A phenylalanine on one strand of this target takes contacts from four binder side chains at once, and a second on another strand takes contacts from five. Between them they make the site greasy in the middle, with charged and polar residues around it. The target is an RNA-binding protein from Cyanobacteriota, and the sequence shown may be only one of its domains. The binder is a 64-residue miniprotein.

Everything here is computed, not measured: complexes are predicted, and binding is judged from those predictions.

Target sequence: MKVTVRDNKILKTIEPQVLGEYLQTNGWHNEGLFYGRAWIWHKNSDKGELFEIKQPVSHNFDDYGVVMGDTIKKLEVTENRSQLEILSDLITSLDHTEIQGFVVKVDREEGEEIAKVAMMGFVVNKLRKIYVELKETDCNLALKAYQERIPVICGGDLVKVGGYFVMKNLHGFALMVEEAKGDEIAIARI

Starting design: MEEYIRELEEKARKYPGIRLAVNIAAVFKQQALEAESDESKELILRNGVEVMKDFEEVYLSLLQ

Predicted complex (target, then binder):
């Protein structure tokens, strides 16, 4: 479960419009469009230092990942929050990720073979609510995890929907169990 | 953070859900070690404290 602010792959997934909305909400002032390429935003820090952020109009911007990385470094200073905490607020998707968490609710509607499972997962420096749809044996594992308070590991693609995440393309759901002490600590996977 | 993790390790032997807390705390410990500056390190550790408080609140609600 590792994501870093130096991961150019994840930085490139930040949506320009999401950054713009974030800046607007966090007290940045839009200074206009720079040559049709990027919106310019200004804000003074608590010390009075002026900061400038470039919000590209699209992903088609030279050094997009570098610009996003620089943006996060500036936000660390102006918001007094860790870079990964800020990155966590800006991401809307994470592909091919494994999330550790615990099941908080299992809902299976009558007549459905699919259960809607809610879990709290550790996603990029934050606990986040994640919904995942589980079938048959995975649903039984989720019920066991819920009843016995056993943490789980869930693999797939995360997508932000409104105020929560949904895990799609599930490729694994397993209980996190510890084996006897020895040469290894193993996590049971399905 | 080191002492906190040690206390969690002892609890994790009795309560499986605490193992997750140990893993999360270890992530913040590693991020703090890799921090670019002392200022970034302090922000990372503060972030970790906040997450562990959130974890405890949610996890404790499930033990009802």
């Amino acid at each position: 479960m590792k994501v870093t602010v130096r991961d150019n792959k994840i930085l490139k997934t930040i949506e320009p419009q999401v950054l713009g909305e974030y800046l607007q909400t966090n007290g940045w002032h839009n200074e206009g469009l720079f040559y049709g390429r990027a919106w310019i935003w200004h804000k003074n820090s608590d010390k009075g230092e002026l900061f400038e952020i470039k919000q590209p109009v699209s992903h088609n911007f030279d050094d997009y990942g570098v610009v996003m990385g620089d943006t996060i470094k500036k936000l660390e200073v102006t918001e007094n929050r860790s870079q990964l905490e800020i990155l966590s607020d800006l991401i809307t998707s994470l592909d091919h990720t494994e999330i550790q968490g615990f099941v908080v609710k299992v809902d299976r509607e009558e007549g459905e073979e699919i259960a809607k499972v809610a879990m709290m997962g550790f996603v990029v420096n934050k606990l986040r609510k994640i919904y995942v749809e589980l079938k048959e044996t995975d649903c039984n594992l989720a019920l066991k995890a819920y009843q016995e308070r056993i943490p789980v590991i869930c693999g797939g693609d995360l997508v932000k929907v409104g105020g929560y995440f949904v895990m799609k393309n599930l490729h694994g759901f397993a209980l996190m169990v510890e084996e006897a002490k020895g040469d290894e600590i193993a996590i049971a996977r399905i | 953070m080191e002492e906190y993790i040690r206390e969690l390790e002892e609890k994790a032997r009795k309560y499986p859900g605490i193992r997750l807390a140990v893993n999360i705390a270890a992530v913040f410990k590693q991020q703090a070690l890799e921090a670019e500056s002392d200022e970034s390190k302090e922000l990372i550790l503060r972030n970790g404290v906040e997450v562990m408080k959130d974890f405890e609140e949610v996890y404790l609600s499930l033990l009802q």

The two phenylalanines are the target's F122 and F102. In the starting design, I24, V27 and F28 on binder helix 2 and V51 on helix 3 pack on F122. L20, F55, V58, Y59 and L62 cover F102. Around them, R19 forms a salt bridge with the target's E178, E36 forms one with R6, and N23, Q31, S40, R46 and N47 supply hydrogen bonds. This design is the first current lead.

## Step 1: I24W/F28L/S40K

Does I24W/F28L/S40K compromise binding? Yes, predicted binding is worse, and the starting design stays the current lead. I24 and F28 both pack on the target's F122, while S40, on helix 3, hydrogen-bonds to E76. W24 keeps F122 and adds M1 and N125, and K40 packs on E76. But L28 has no lasting contact, V27 leaves F122, and N47 loses hydrogen bonds to S82 and N125. Leucine lacks phenylalanine's ring, which may make it a weaker partner for F122, though the three mutations can't be separated.

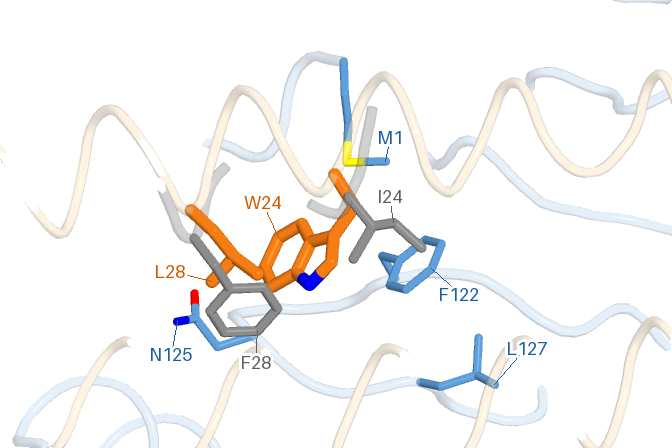
I24W and F28L near target residues M1, F122, N125 and L127, with the old side chains in gray, the new in orange and the target's in blue. The close-ups each come from a single predicted structure, whose polar contacts are dashed; only those that persist from model to model count as bonds in the text.

## Step 2: S40P

Hypothetically, would S40P make this binder better or worse? Neither: predicted binding is about the same, and the lead is unchanged. S40's hydrogen bond to the target's E76 disappears, and P40 hardly reaches that residue. Proline's side chain cannot hydrogen-bond, so this bond probably contributes little here.

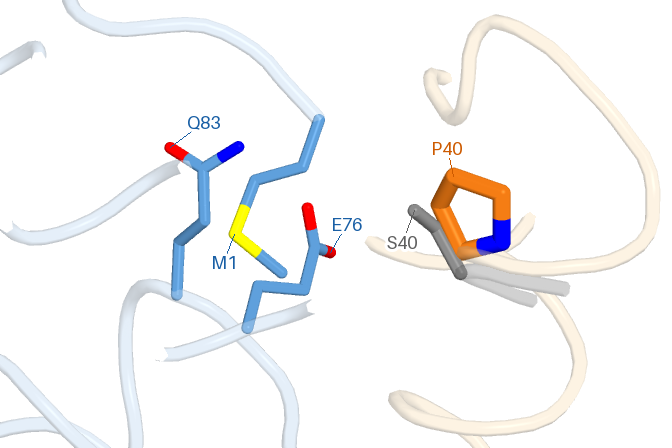
S40P beside target residues M1, E76 and Q83.

## Step 3: N23F/F28E/L43F

Might N23F/F28E/L43F be expected to bind more poorly? Yes, far more poorly, so the lead stays. In the lead, N23 hydrogen-bonds to the target's Q100, F28 packs on F122 and N125, and L43, on helix 3, packs across E76, N80, R81 and S82. The variant's predicted placement can't be trusted, so its new contacts can't be read. One likely problem is E28, which would bring a negative charge to greasy F122, but the blame may be shared.

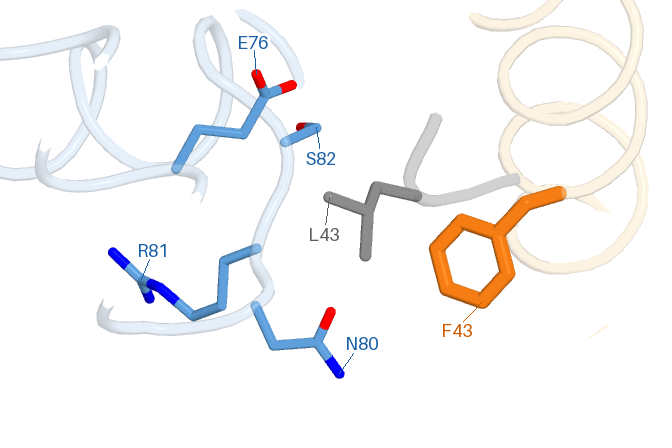
L43F, with the variant laid onto the earlier design's pose, near target residues E76, N80, R81 and S82.

## Step 4: F28Y/S40Y/L62V

Claim: the F28Y/S40Y/L62V variant is a better binder than the current lead. Disagree; it is predicted to bind far worse, and the lead holds. Y28 loses F122 and only grazes N125. Y40 packs on E76. V62, near the end of helix 3, keeps F102, V104 and its backbone hydrogen bond to R149, but packs on Y146 instead of R149. The whole binder shifts, and R19's salt bridge with E178 and N23's bond to Q100 both go. Losing those polar links may hurt, though no single mutation can be blamed.

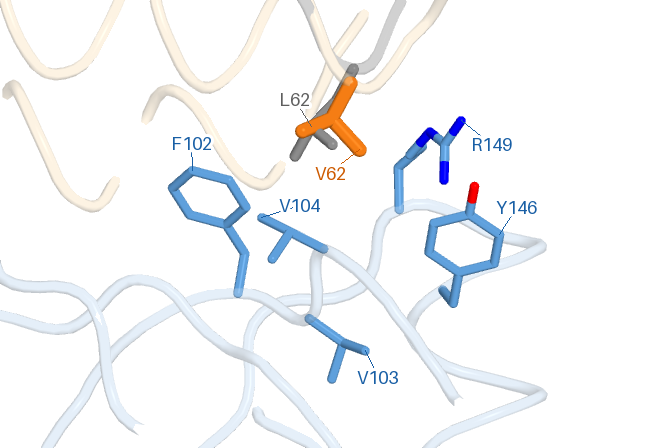
L62V near target residues F102, V103, V104, Y146 and R149.

## Step 5: R19V/L43F/E50H

Does the R19V/L43F/E50H variant gain or lose affinity? It is predicted to lose a great deal, and the lead is kept. R19, on helix 2, pairs with the target's E178. L43 packs on the E76 to S82 stretch, and E50, on helix 3, sits uncomfortably close to E85, which carries the same charge. No reliable pose emerges, so the new contacts are unknown. Uncharged valine cannot replace R19's salt bridge, which may be part of the cost.

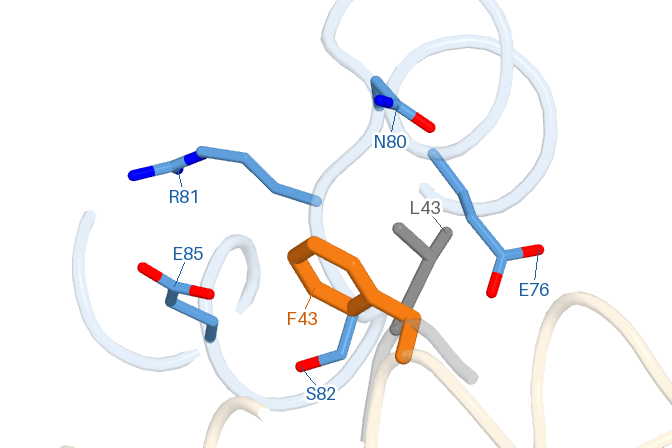
L43F, with the variant laid onto the earlier design's pose, near target residues E76, N80, R81, S82 and E85.

## Step 6: L20E

Does L20E compromise binding? Yes, severely, by prediction, and the lead stays. L20, near the start of helix 2, packs on the target's Q100, G101, F102 and P151. With only one mutation, the loss can be pinned on this position. The likely reason is that a charged glutamate suits F102 and P151 badly, although the variant's own pose is too uncertain to show what happens.

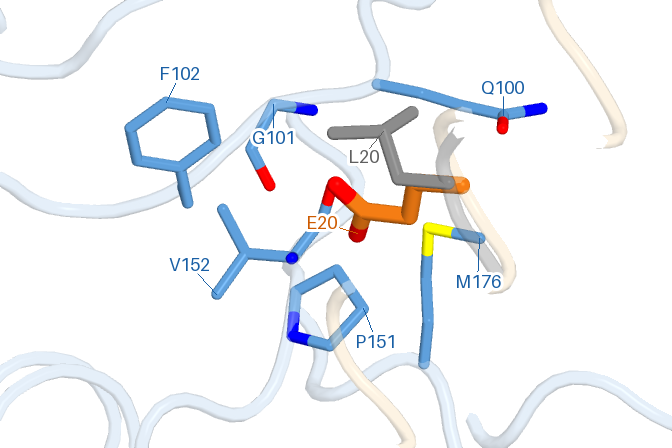
L20E, with the variant laid onto the earlier design's pose, near target residues Q100, G101, F102, P151, V152 and M176.

## Step 7: G17K/V51N/L63P

Hypothetically, would G17K/V51N/L63P make this binder better or worse? Neither, by prediction, and the lead doesn't change. G17, in the loop before helix 2, sits at the fringe of R149 and P151; K17 is at the fringe of E178. N51 still packs on F122 and adds a hydrogen bond to N125's backbone. P63 swaps R149 for Y146. Meanwhile R19 loses its salt bridge with E178, and N47 loses its bonds to S82 and to N125's backbone. Gains and losses may simply offset.

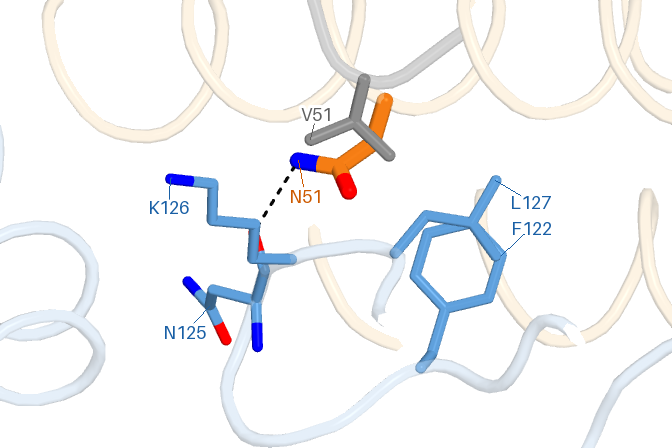
V51N near target residues F122, N125, K126 and L127.

## Step 8: E36D/D54W/Y59D

Might E36D/D54W/Y59D be expected to bind more poorly? Yes, much more poorly, and the lead remains. E36, in the loop between helices 2 and 3, forms a salt bridge with the target's R6. D54, on helix 3, lies at the edge of L127, and Y59 packs on F102 and R149. The new pose is not dependable. Y59D is a plausible culprit, since it trades an aromatic ring for a charge beside F102, but the three mutations arrive together.

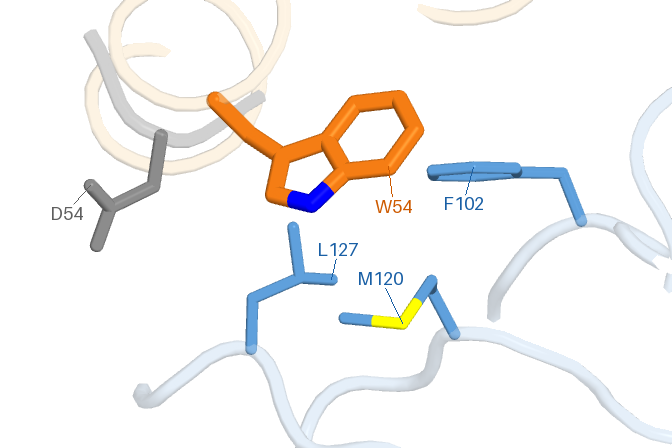
D54W near target residues F102, M120 and L127.

## Step 9: D54S

Claim: the D54S variant is a better binder than the current lead. Disagree; the two are predicted to be about equal, so the lead stays. D54 only brushes the target's L127, and S54 does the same. A side chain with so little contact probably has little to lose.

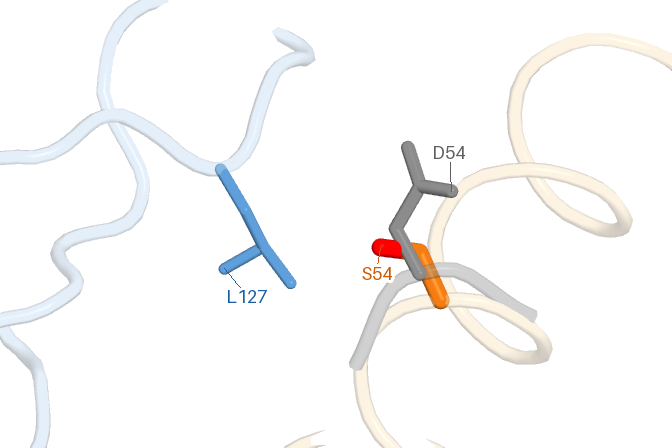
D54S beside target residue L127.

## Step 10: L20F/Q31N/L62A

Does the L20F/Q31N/L62A variant gain or lose affinity? It is predicted to lose affinity, and the lead is retained. F20 keeps Q100 but trades G101, F102 and P151 for F122 and M176. N31, on helix 2, keeps L84 and touches T4, but loses Q31's hydrogen bond to N125. A62 keeps only its backbone bond to R149. Alanine is probably too small to replace leucine's packing on F102, V104 and R149, though the binder also shifts and the other mutations may contribute.

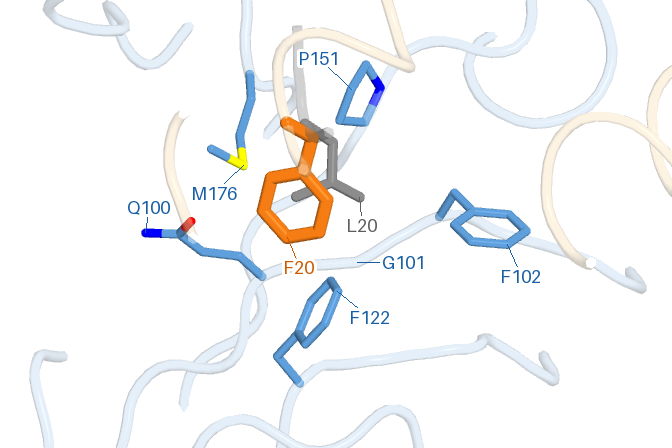
L20F near target residues Q100, G101, F102, F122, P151 and M176.

## Step 11: R19K/Q31L/N47T

Does R19K/Q31L/N47T compromise binding? Yes, the prediction is worse, and the lead stands. K19 is still positive but finds no steady partner. L31 keeps L84 without the hydrogen bond to N125. T47, on helix 3, still bonds to S82 and gains a bond to E85, but loses N47's two links to N125. N23's bond to Q100 goes too. The thinner set of polar links may explain the drop, with no way to divide the blame.

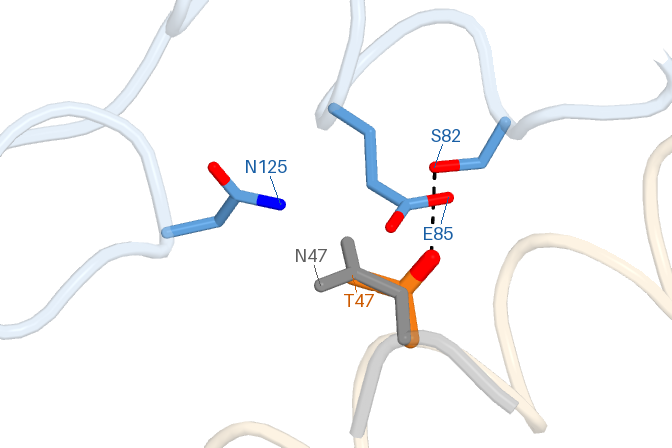
N47T near target residues S82, E85 and N125.

## Step 12: R19G/F28P/E36D

Hypothetically, would R19G/F28P/E36D make this binder better or worse? Worse, by prediction, so the lead carries on. G19 hardly meets E178, and P28 loses F122 and only skims N125. D36 keeps the salt bridge with R6 and adds one with K73. N23 again loses Q100. Since glycine has no charge and proline no aromatic ring, the losses on helix 2 may outweigh the extra salt bridge.

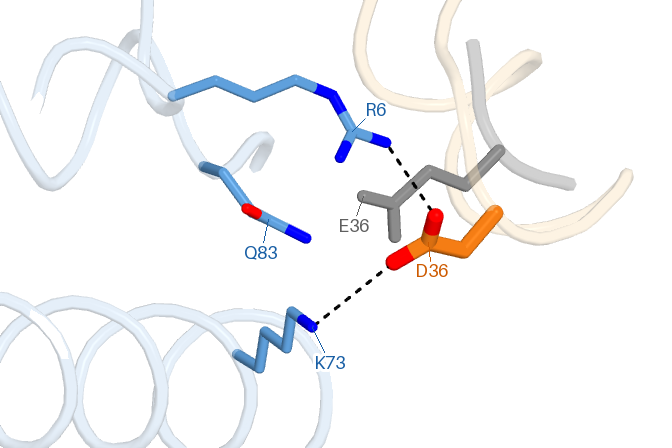
E36D near target residues R6, K73 and Q83.

## Step 13: R13S/F55H/L63W

Might R13S/F55H/L63W be expected to bind more poorly? Yes, far more poorly, and the lead is unchanged. R13, on helix 1, has no steady contact to begin with. F55 packs on the target's F102, and L63, near the end of helix 3, packs on R149. Histidine is more polar than phenylalanine, so it may suit F102 less well. The pose is unreliable, however, and W63 could equally be at fault.

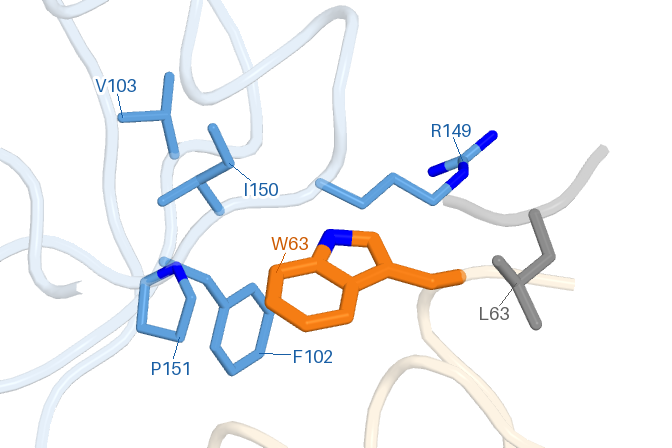
L63W near target residues F102, V103, R149, I150 and P151.

## Step 14: L62Y

Claim: the L62Y variant is a better binder than the current lead. Agree; it is predicted to bind better, and it becomes the new lead. Y62 keeps L62's packing on F102, V104 and R149, along with the backbone hydrogen bond to R149, and adds Y146. Elsewhere, L20 swaps F102 for M176, V27 swaps F122 for K2, I24 gains N125, and F28 loses F122. The larger aromatic side chain probably helps by covering more of the target.

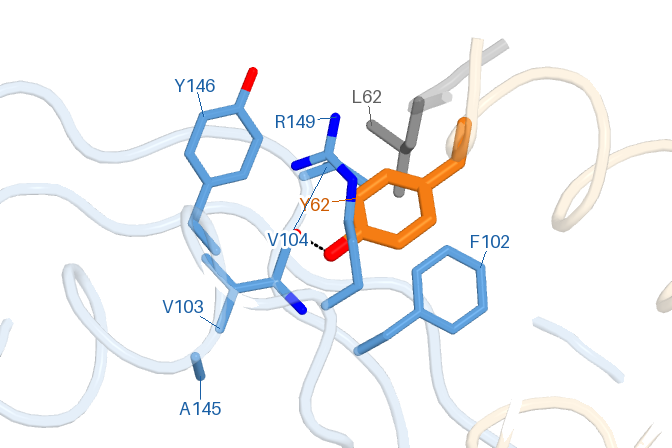
L62Y near target residues F102, V103, V104, A145, Y146 and R149.

## Step 15: P16G/V27S/Y62L

Does the P16G/V27S/Y62L variant gain or lose affinity? It is predicted to gain, and it takes over as the lead, with leucine back at position 62. P16, in the loop before helix 2, packs on E178; G16 only skims E184. S27 packs on F122, where V27 had moved to K2. L62 keeps all four of Y62's packing partners but not the backbone bond. The binder shifts, L20 regains F102, I18 reaches P151 and R19 adds M176. The contacts don't show which mutation deserves credit.

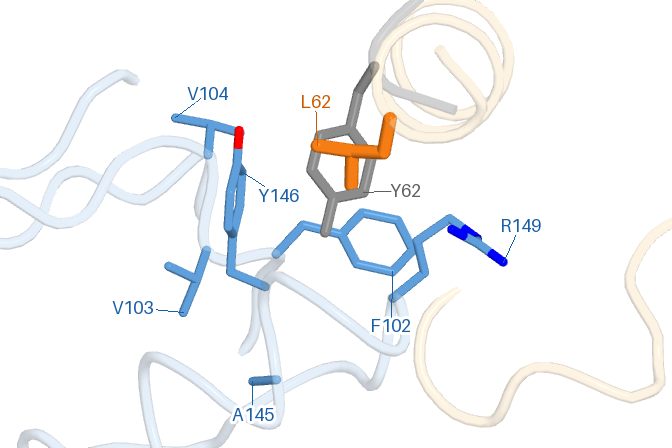
Y62L near target residues F102, V103, V104, A145, Y146 and R149.

## Step 16: R19Y/K29V/E34W

Does R19Y/K29V/E34W compromise binding? Yes, badly, by prediction, and the lead from the previous step stays. Y19 keeps M176 and adds I190, but gives up the salt bridge with E178. K29 packs on I190, while V29 touches nothing steadily. E34 has a salt bridge with R6, and W34 merely grazes K2. Replacing two charged partners with uncharged side chains may account for much of the loss.

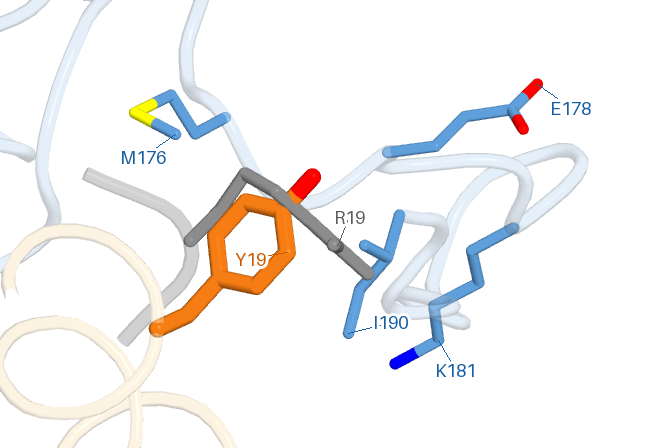
R19Y near target residues M176, E178, K181 and I190.

## The final design

The best design overall is the one from step 15. It differs from the start by P16G and V27S, and is predicted to bind far better.

Final design: MEEYIRELEEKARKYGGIRLAVNIAASFKQQALEAESDESKELILRNGVEVMKDFEEVYLSLLQ

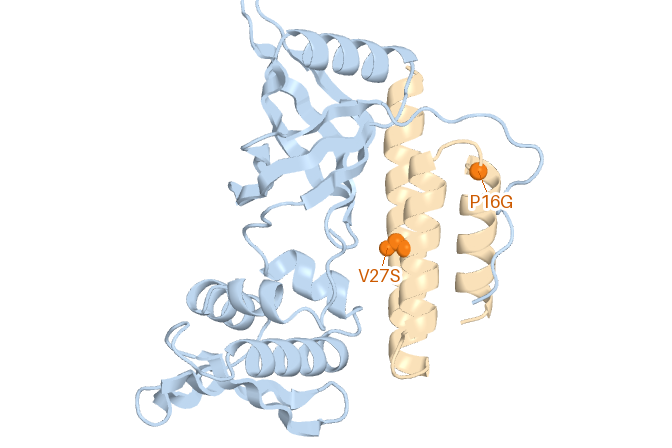
The whole final complex, with the target in pale blue, the binder in pale orange and the side chains that differ from the start as orange spheres.

## What this target wants from a binder

The predictions favor nonpolar side chains over F102 and F122. Position 20 is the clearest case: leucine suits it, and glutamate alone is very costly. Position 28 favors phenylalanine, since leucine, glutamate, tyrosine and proline all appear only in losing combinations. Position 62 accepts leucine or tyrosine, while valine and alanine appear only in losing sets. Leucine looks safest at 43, where phenylalanine twice accompanies a large loss.

Around that core, the predictions favor arginine at 19, facing E178, and polar side chains at 31 and 47, facing N125. The evidence is softer here, because these mutations always came in groups and step 7 lost some of these links at no predicted cost. Serine 40 and aspartate 54 can each be changed, to proline and serine respectively, with little effect.

What to avoid is a charge placed against the phenylalanines, or the loss of several polar links at once. G16 and S27 belong to the best prediction, but their separate contributions remain unknown.